# Fitting a nanobody to the strands and loops of Gar1

A surface built from β-strands and their connecting loops poses a mixed chemical problem. Nonpolar side chains lie beside acidic groups and exposed backbone, so a binder must cover the greasy parts without stranding polar atoms away from water. The surface here belongs to Gar1, an H/ACA RNA-protein complex protein from Sulfolobaceae, and the binder is a 121-residue nanobody.

Target sequence: MRSTKTIPIGEFESLVLGDKWLIRADSNFDYAKNDPSGLVLLDKNQRRVAKVLDVLGNVSKPYLLAEPMASIPSGKIFLEIPQRKHSRKNRR

Starting nanobody: EVQLVESGGGVVQPGGSLRLSCAASGFIFRLFNMYWYRQAAGIERELIASISDVGIAQYVDSVKGRFTISRDNSENTMYLQMNSLRAEDTGLYYCAADRFDLRTRELSNYWGQGTLVTVSS

Structure prediction before any mutation:
Amino acid sequence: MRSTKTIPIGEFESLVLGDKWLIRADSNFDYAKNDPSGLVLLDKNQRRVAKVLDVLGNVSKPYLLAEPMASIPSGKIFLEIPQRKHSRKNRR
Amino acid sequence: EVQLVESGGGVVQPGGSLRLSCAASGFIFRLFNMYWYRQAAGIERELIASISDVGIAQYVDSVKGRFTISRDNSENTMYLQMNSLRAEDTGLYYCAADRFDLRTRELSNYWGQGTLVTVSS
């Protein structure tokens, strides 16, 4: 079974580019080593609400640009980090 | 000086309607996204609706189909039409505005003082 890790990453901050979400990032996620583009954002109820498009800002004020897939969530937003299982077995 | 001034709050029975207004001054209104937040007693302020600088509206699930956000850039005013009001809609309703400048990577944001909406039977 694949394991999926979620981490809190921030809250909705603003709209940009018409209807995209800007999320103020406030986690220990290492954006310099890990590109979260394409990963899914979850609300506090584990519902998928957006997909990360890009990381914006600077090291002291990072933001995520996201494509909404649902209503703007209230409260904390979480990043879903999927684990690939190919390293343990690869049957195909 | 930037000002956001809410009005239109009041007391209404469940099932009733109210129309809130937010009059803005001191910034270029058409360039800003506009928001309605509400705060019930003992609870953190929550976003309920937004309307972008290009007029695209988004809502939280609890108000979809009942509330309509709109803006009139010629009057520097944003509105919230609230229909089918419920007791849980009671709270202080705040207008907010923001703009993220992609060149400087800085956020400008402003808040109003709030207008009280009470839904009671």

All structures and binding changes described here are computed, and none has been measured. Each trial makes a swap in the incumbent, the best design so far. Residues are numbered sequentially along each chain, without an antibody numbering scheme.

## The CDR2 contact with the target's loop

Trial 1 makes the swap S52->D, and predicted binding holds steady versus the incumbent. The CDR2 serine hydrogen-bonds to the backbone of target G18, whereas aspartate finds no lasting contact and the nanobody docks differently. The tie therefore does not show that aspartate suits the original site. Serine stays.

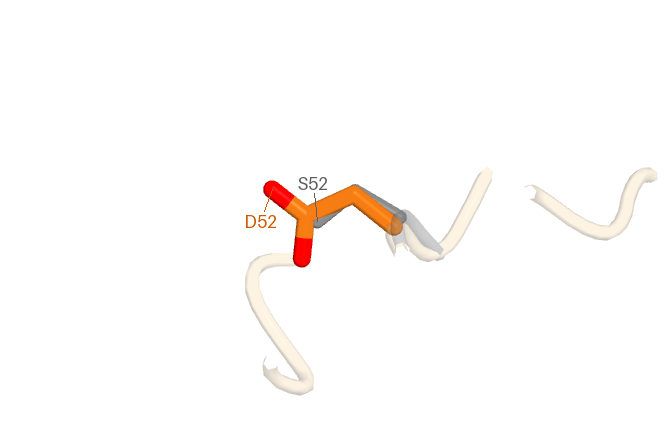
S52->D, with the old binder laid onto the new pose, the old side chain gray and the new one orange; target residues, blue in other close-ups, are too distant to draw. The close-ups each come from a single predicted structure, whose polar contacts are dashed; some don't hold up in repeat predictions, and the text doesn't count them.

## CDR3 along the strands

In trial 2, L107->I leaves modelled affinity as it is. Both isomers rest against target E13, and binder S52 picks up contact with target G18. This position appears indifferent to where the side chain branches, and leucine is retained.

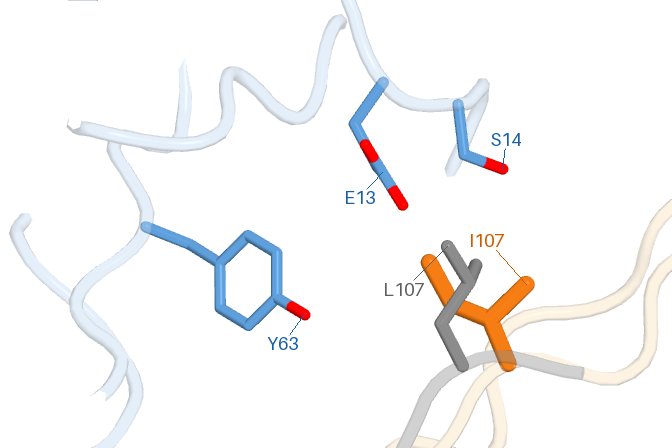
L107->I beside target E13, S14 and Y63.

Carrying L102->I in trial 3, the nanobody is predicted to be a weaker binder than the incumbent. Leucine lies against target L17, but the isoleucine variant cannot be placed reliably. A branch next to the backbone may fit poorly here, though the uncertain structure cannot confirm this. The swap is dropped.

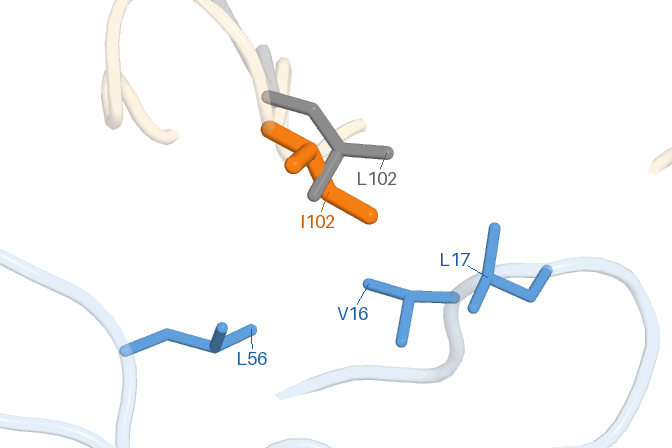
L102->I with target V16, L17 and L56.

The takeaway for R103->S, trial 4, is that computed binding holds steady. Neither residue keeps contact with the target, which suggests that this positive charge contributes little to recognition. Arginine remains.

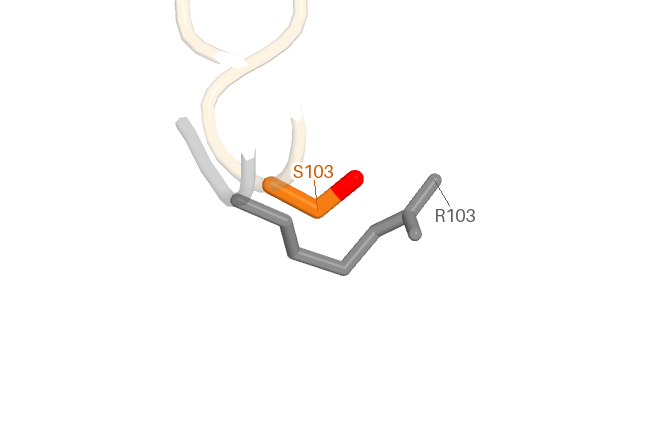
R103->S, with no target residue near enough to draw.

Trial 5 sets the F100->H variant against the incumbent, and its predicted binding is far inferior. Phenylalanine nestles among target V16, L22 and Y63, while histidine yields no dependable binding geometry. A smaller, more polar ring is probably a poor partner for this largely nonpolar cluster, and phenylalanine stays.

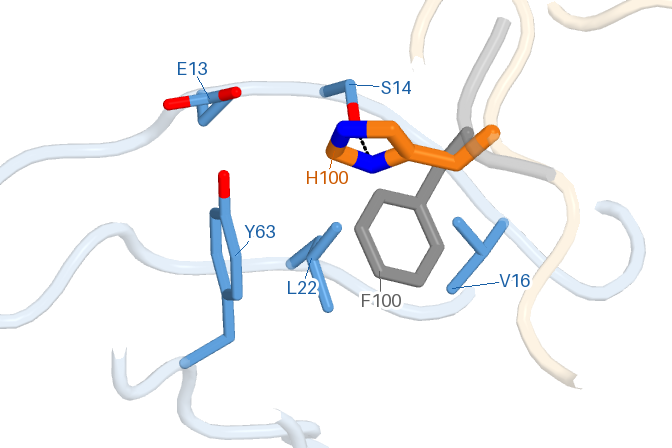
F100->H among target E13, S14, V16, L22 and Y63.

## The face opposite target F12 to L15

Trial 6 introduces Y35->L in CDR1, and predicted binding improves over the incumbent. Tyrosine contacts target F12 and L15 and hydrogen-bonds to target S14 and the L15 backbone. Leucine only grazes target F12, E13 and S14. Also lost are the hydrogen bonds from binder N33 to the target L15 backbone and from binder D98 to target S14, along with the contact of binder F100 with target V16.

In exchange, binder S50 and S52 settle against target L15, and binder I56 reaches target G18. Removing the bulky ring plausibly lets CDR2 sit closer, which may outweigh hydrogen bonds that must compete with water. L35 is carried forward.

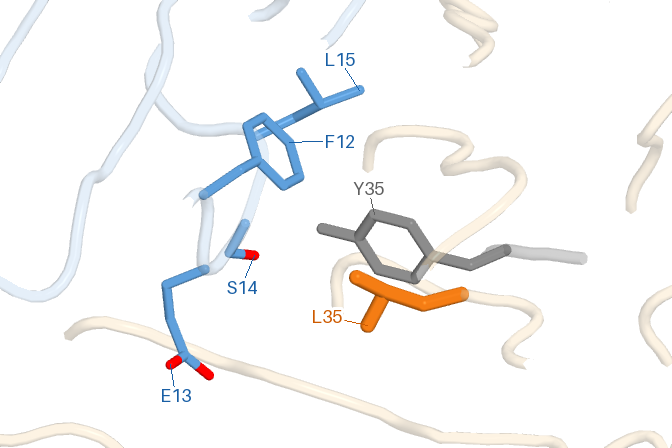
Y35->L opposite target F12, E13, S14 and L15.

In trial 7, S50->A leaves expected affinity unchanged. Serine touches target F12 and L15, whereas alanine, lacking the hydroxyl, holds no contact in a different docking arrangement. Because the whole binder moves, the hydroxyl's own worth is unclear. Serine is kept.

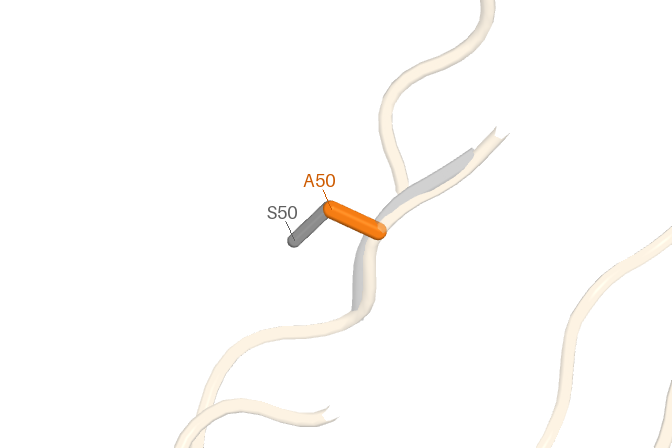
S50->A, with the old binder laid onto the new pose and no target residue within drawing range.

With D98->T in trial 8, the nanobody is predicted to bind about as well as the incumbent. Aspartate leans on target S14 but lies near the like charge of target E13. Threonine removes that charge, yet has no stable partner in the different pose that results. Relieved repulsion may offset lost contact, and aspartate stays.

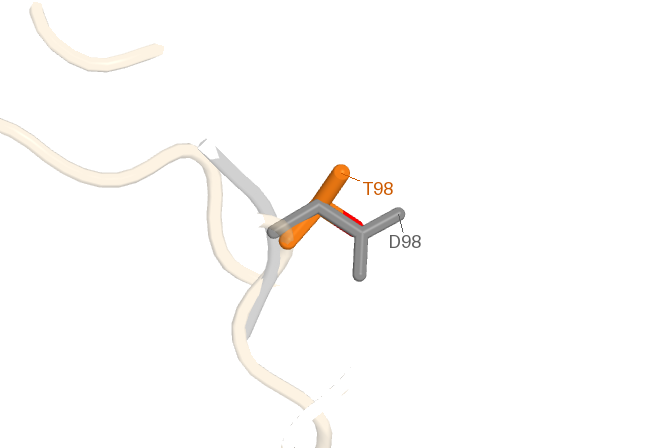
D98->T, with the old binder overlaid on the new pose and no target residue close enough to show.

## CDR3 around target L17, L56 and G57

For L102->F, trial 9, the takeaway is that modelled binding improves. Leucine contacts only target L17, while phenylalanine keeps that contact and extends to target V16 and L56. The broad ring probably shields more of this aliphatic patch from water. F102 joins L35 in the incumbent.

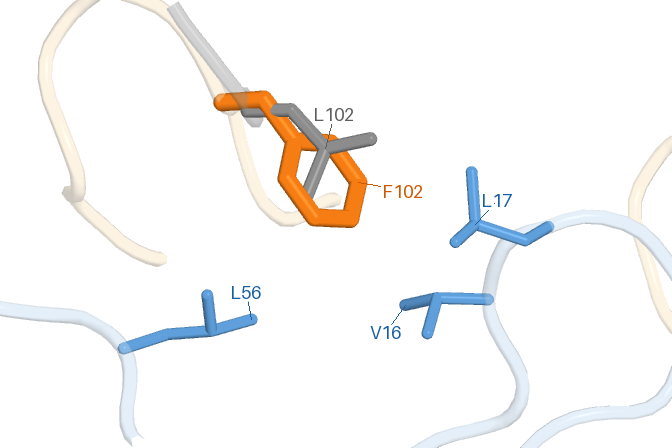
L102->F with target V16, L17 and L56.

Trial 10 compares the F102->Y variant with that incumbent, and its computed binding is far inferior. Contact with target V16 and L17 disappears, and tyrosine merely brushes target L56. The only chemical addition is a hydroxyl, so the likely cause is that the patch offers it neither room nor a hydrogen-bond partner. Phenylalanine is retained.

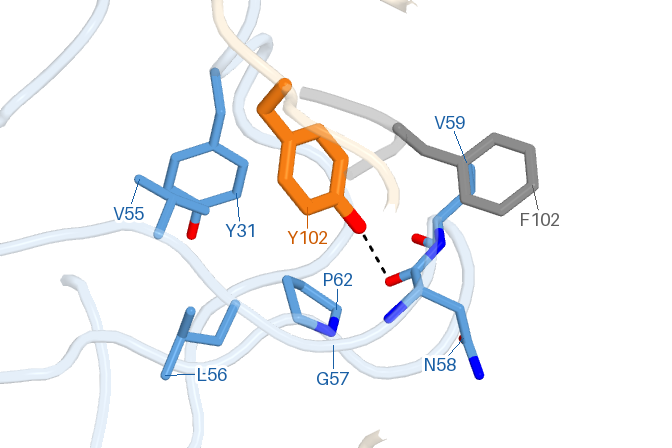
F102->Y, with the old binder laid onto the new pose, near target residues including V55, L56, G57 and N58.

Trial 11 makes the swap R105->G, and predicted binding improves over the incumbent. Arginine rests on target G57, whereas glycine only skims target G57 and Y63. The contacts alone do not explain the gain. Glycine may allow CDR3 a more comfortable turn, or avoid the cost of confining a long, charged side chain. G105 is carried forward.

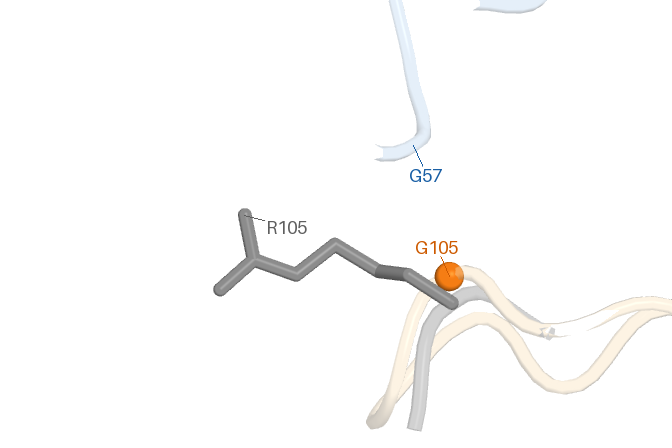
R105->G beside target G57.

## CDR2 and CDR3 around target E13 to G18

In trial 12, S50->L sharply weakens modelled affinity. Serine fits against target L15, but leucine makes only glancing contact with target L17 as the nanobody shifts. Binder S52 leaves target L15, binder L47 leaves target I72, and the backbone hydrogen bond between binder Y59 and target I72 breaks. Given that alanine is tolerated, excess bulk is the likely problem. Serine stays.

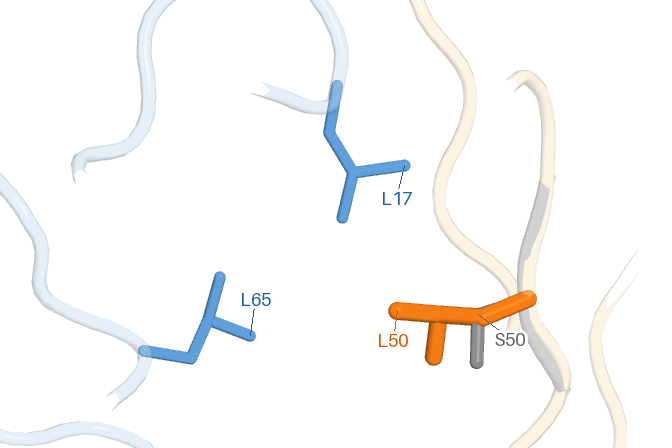
S50->L, with the old binder overlaid on the new pose, near target L17 and L65.

Carrying V54->Q in trial 13, the nanobody is expected to bind much like the incumbent. Both residues lie against target G18. Glycine presents only backbone, and this contact apparently accepts either a short nonpolar side chain or a longer polar one. Valine remains.

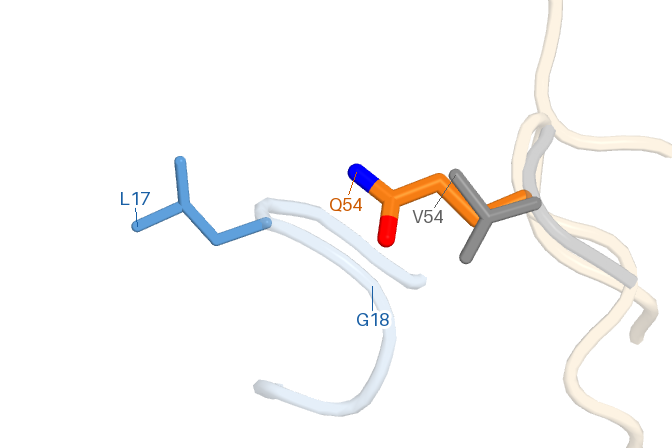
V54->Q beside target L17 and G18.

The upshot of D98->R, trial 14, is that predicted binding deteriorates greatly. A positive residue might seem a natural partner for target E13, but no salt bridge forms. The contact with target S14 is lost, and the nanobody adopts another pose in which arginine holds on to nothing on the target. The swap is dropped.

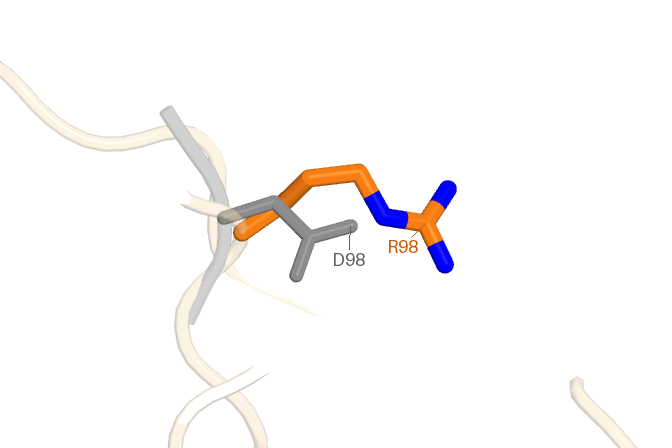
D98->R, with the old binder laid onto the new pose and no target residue near enough to draw.

Trial 15 sets the S52->T variant against the incumbent, and its computed binding is inferior. Threonine preserves serine's contacts with target L15 and G18, including the hydrogen bond to the G18 backbone. The losses lie elsewhere, as binder N33 parts from target L15 and binder D98 from target S14. The extra methyl group may disturb the seating of these residues, and serine is kept.

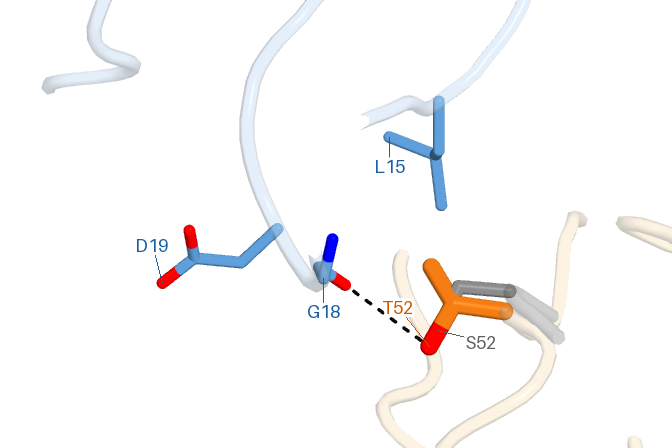
S52->T with target L15, G18 and D19.

Trial 16 introduces F100->L, and predicted binding deteriorates steeply versus the incumbent. Leucine keeps the ring's contacts with target L22 and Y63 but misses target L56. Binder L35 gains contact with target S14 and binder D98 with target E13, while binder N33 loses its hydrogen bond to target S14. Taken with the histidine result, this suggests a need for both the size and the nonpolar character of phenylalanine, which stays.

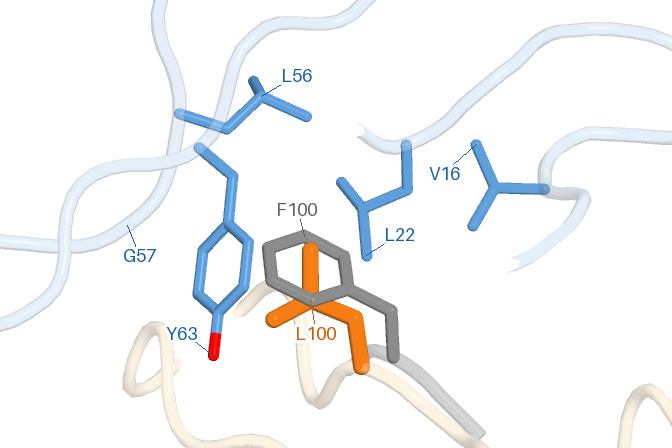
F100->L among target V16, L22, L56, G57 and Y63.

In trial 17, D98->K greatly weakens expected affinity. Like arginine, lysine gives up the contact with target S14 and finds no lasting partner in a changed pose. Threonine also changes the pose but carries no clear penalty, so length or positive charge seems more to blame than loss of the acid. Aspartate is retained.

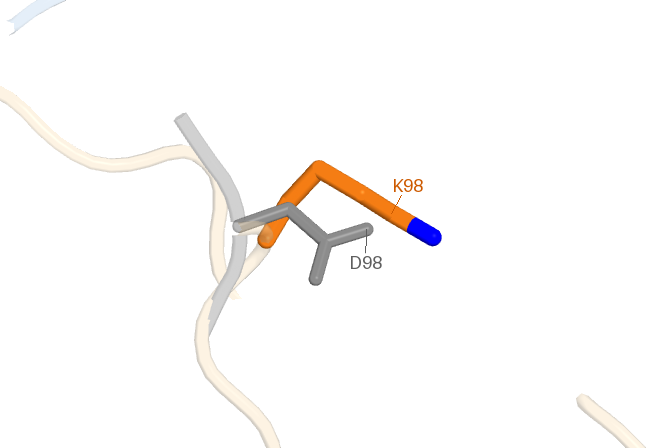
D98->K, with the old binder overlaid on the new pose and no target residue within drawing range.

## The interface as a whole

The best design of the series is Y35->L/L102->F/R105->G. It is predicted to bind far better than the starting nanobody, and its interface is modelled with confidence.

Final sequence: EVQLVESGGGVVQPGGSLRLSCAASGFIFRLFNMLWYRQAAGIERELIASISDVGIAQYVDSVKGRFTISRDNSENTMYLQMNSLRAEDTGLYYCAADRFDFRTGELSNYWGQGTLVTVSS

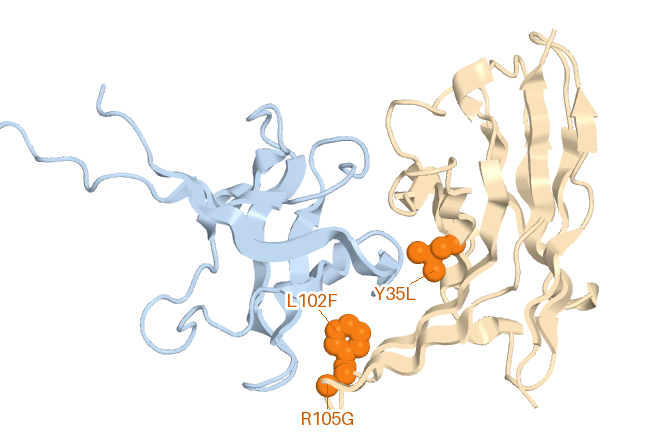
The final complex, with the target pale blue, the binder pale orange and the side chains changed by Y35->L/L102->F/R105->G as orange spheres.

The predictions favor nonpolar aromatic rings in CDR3, with binder F100 against target L22, L56 and Y63, and binder F102 against target V16, L17 and L56. They favor small residues near target L15, where serine serves at binder positions 50 and 52. They also prefer leucine to tyrosine at binder position 35, and glycine to arginine at 105.

Several modelled contacts are never varied directly. Binder N33 hydrogen-bonds to target S14, binder Q58 to target W21 and the D19 backbone, and the binder Y59 backbone to that of target I72. In the framework, binder L47 covers target F12 and I72, and binder D61 forms a salt bridge with target R47.

Binder positions 54, 103 and 107 tolerate the swaps tried. The predictions argue against histidine or leucine at 100, isoleucine or tyrosine at 102, leucine's bulk at 50, threonine's branch at 52, and a long positive side chain at 98, however inviting the nearby acid on the target looks.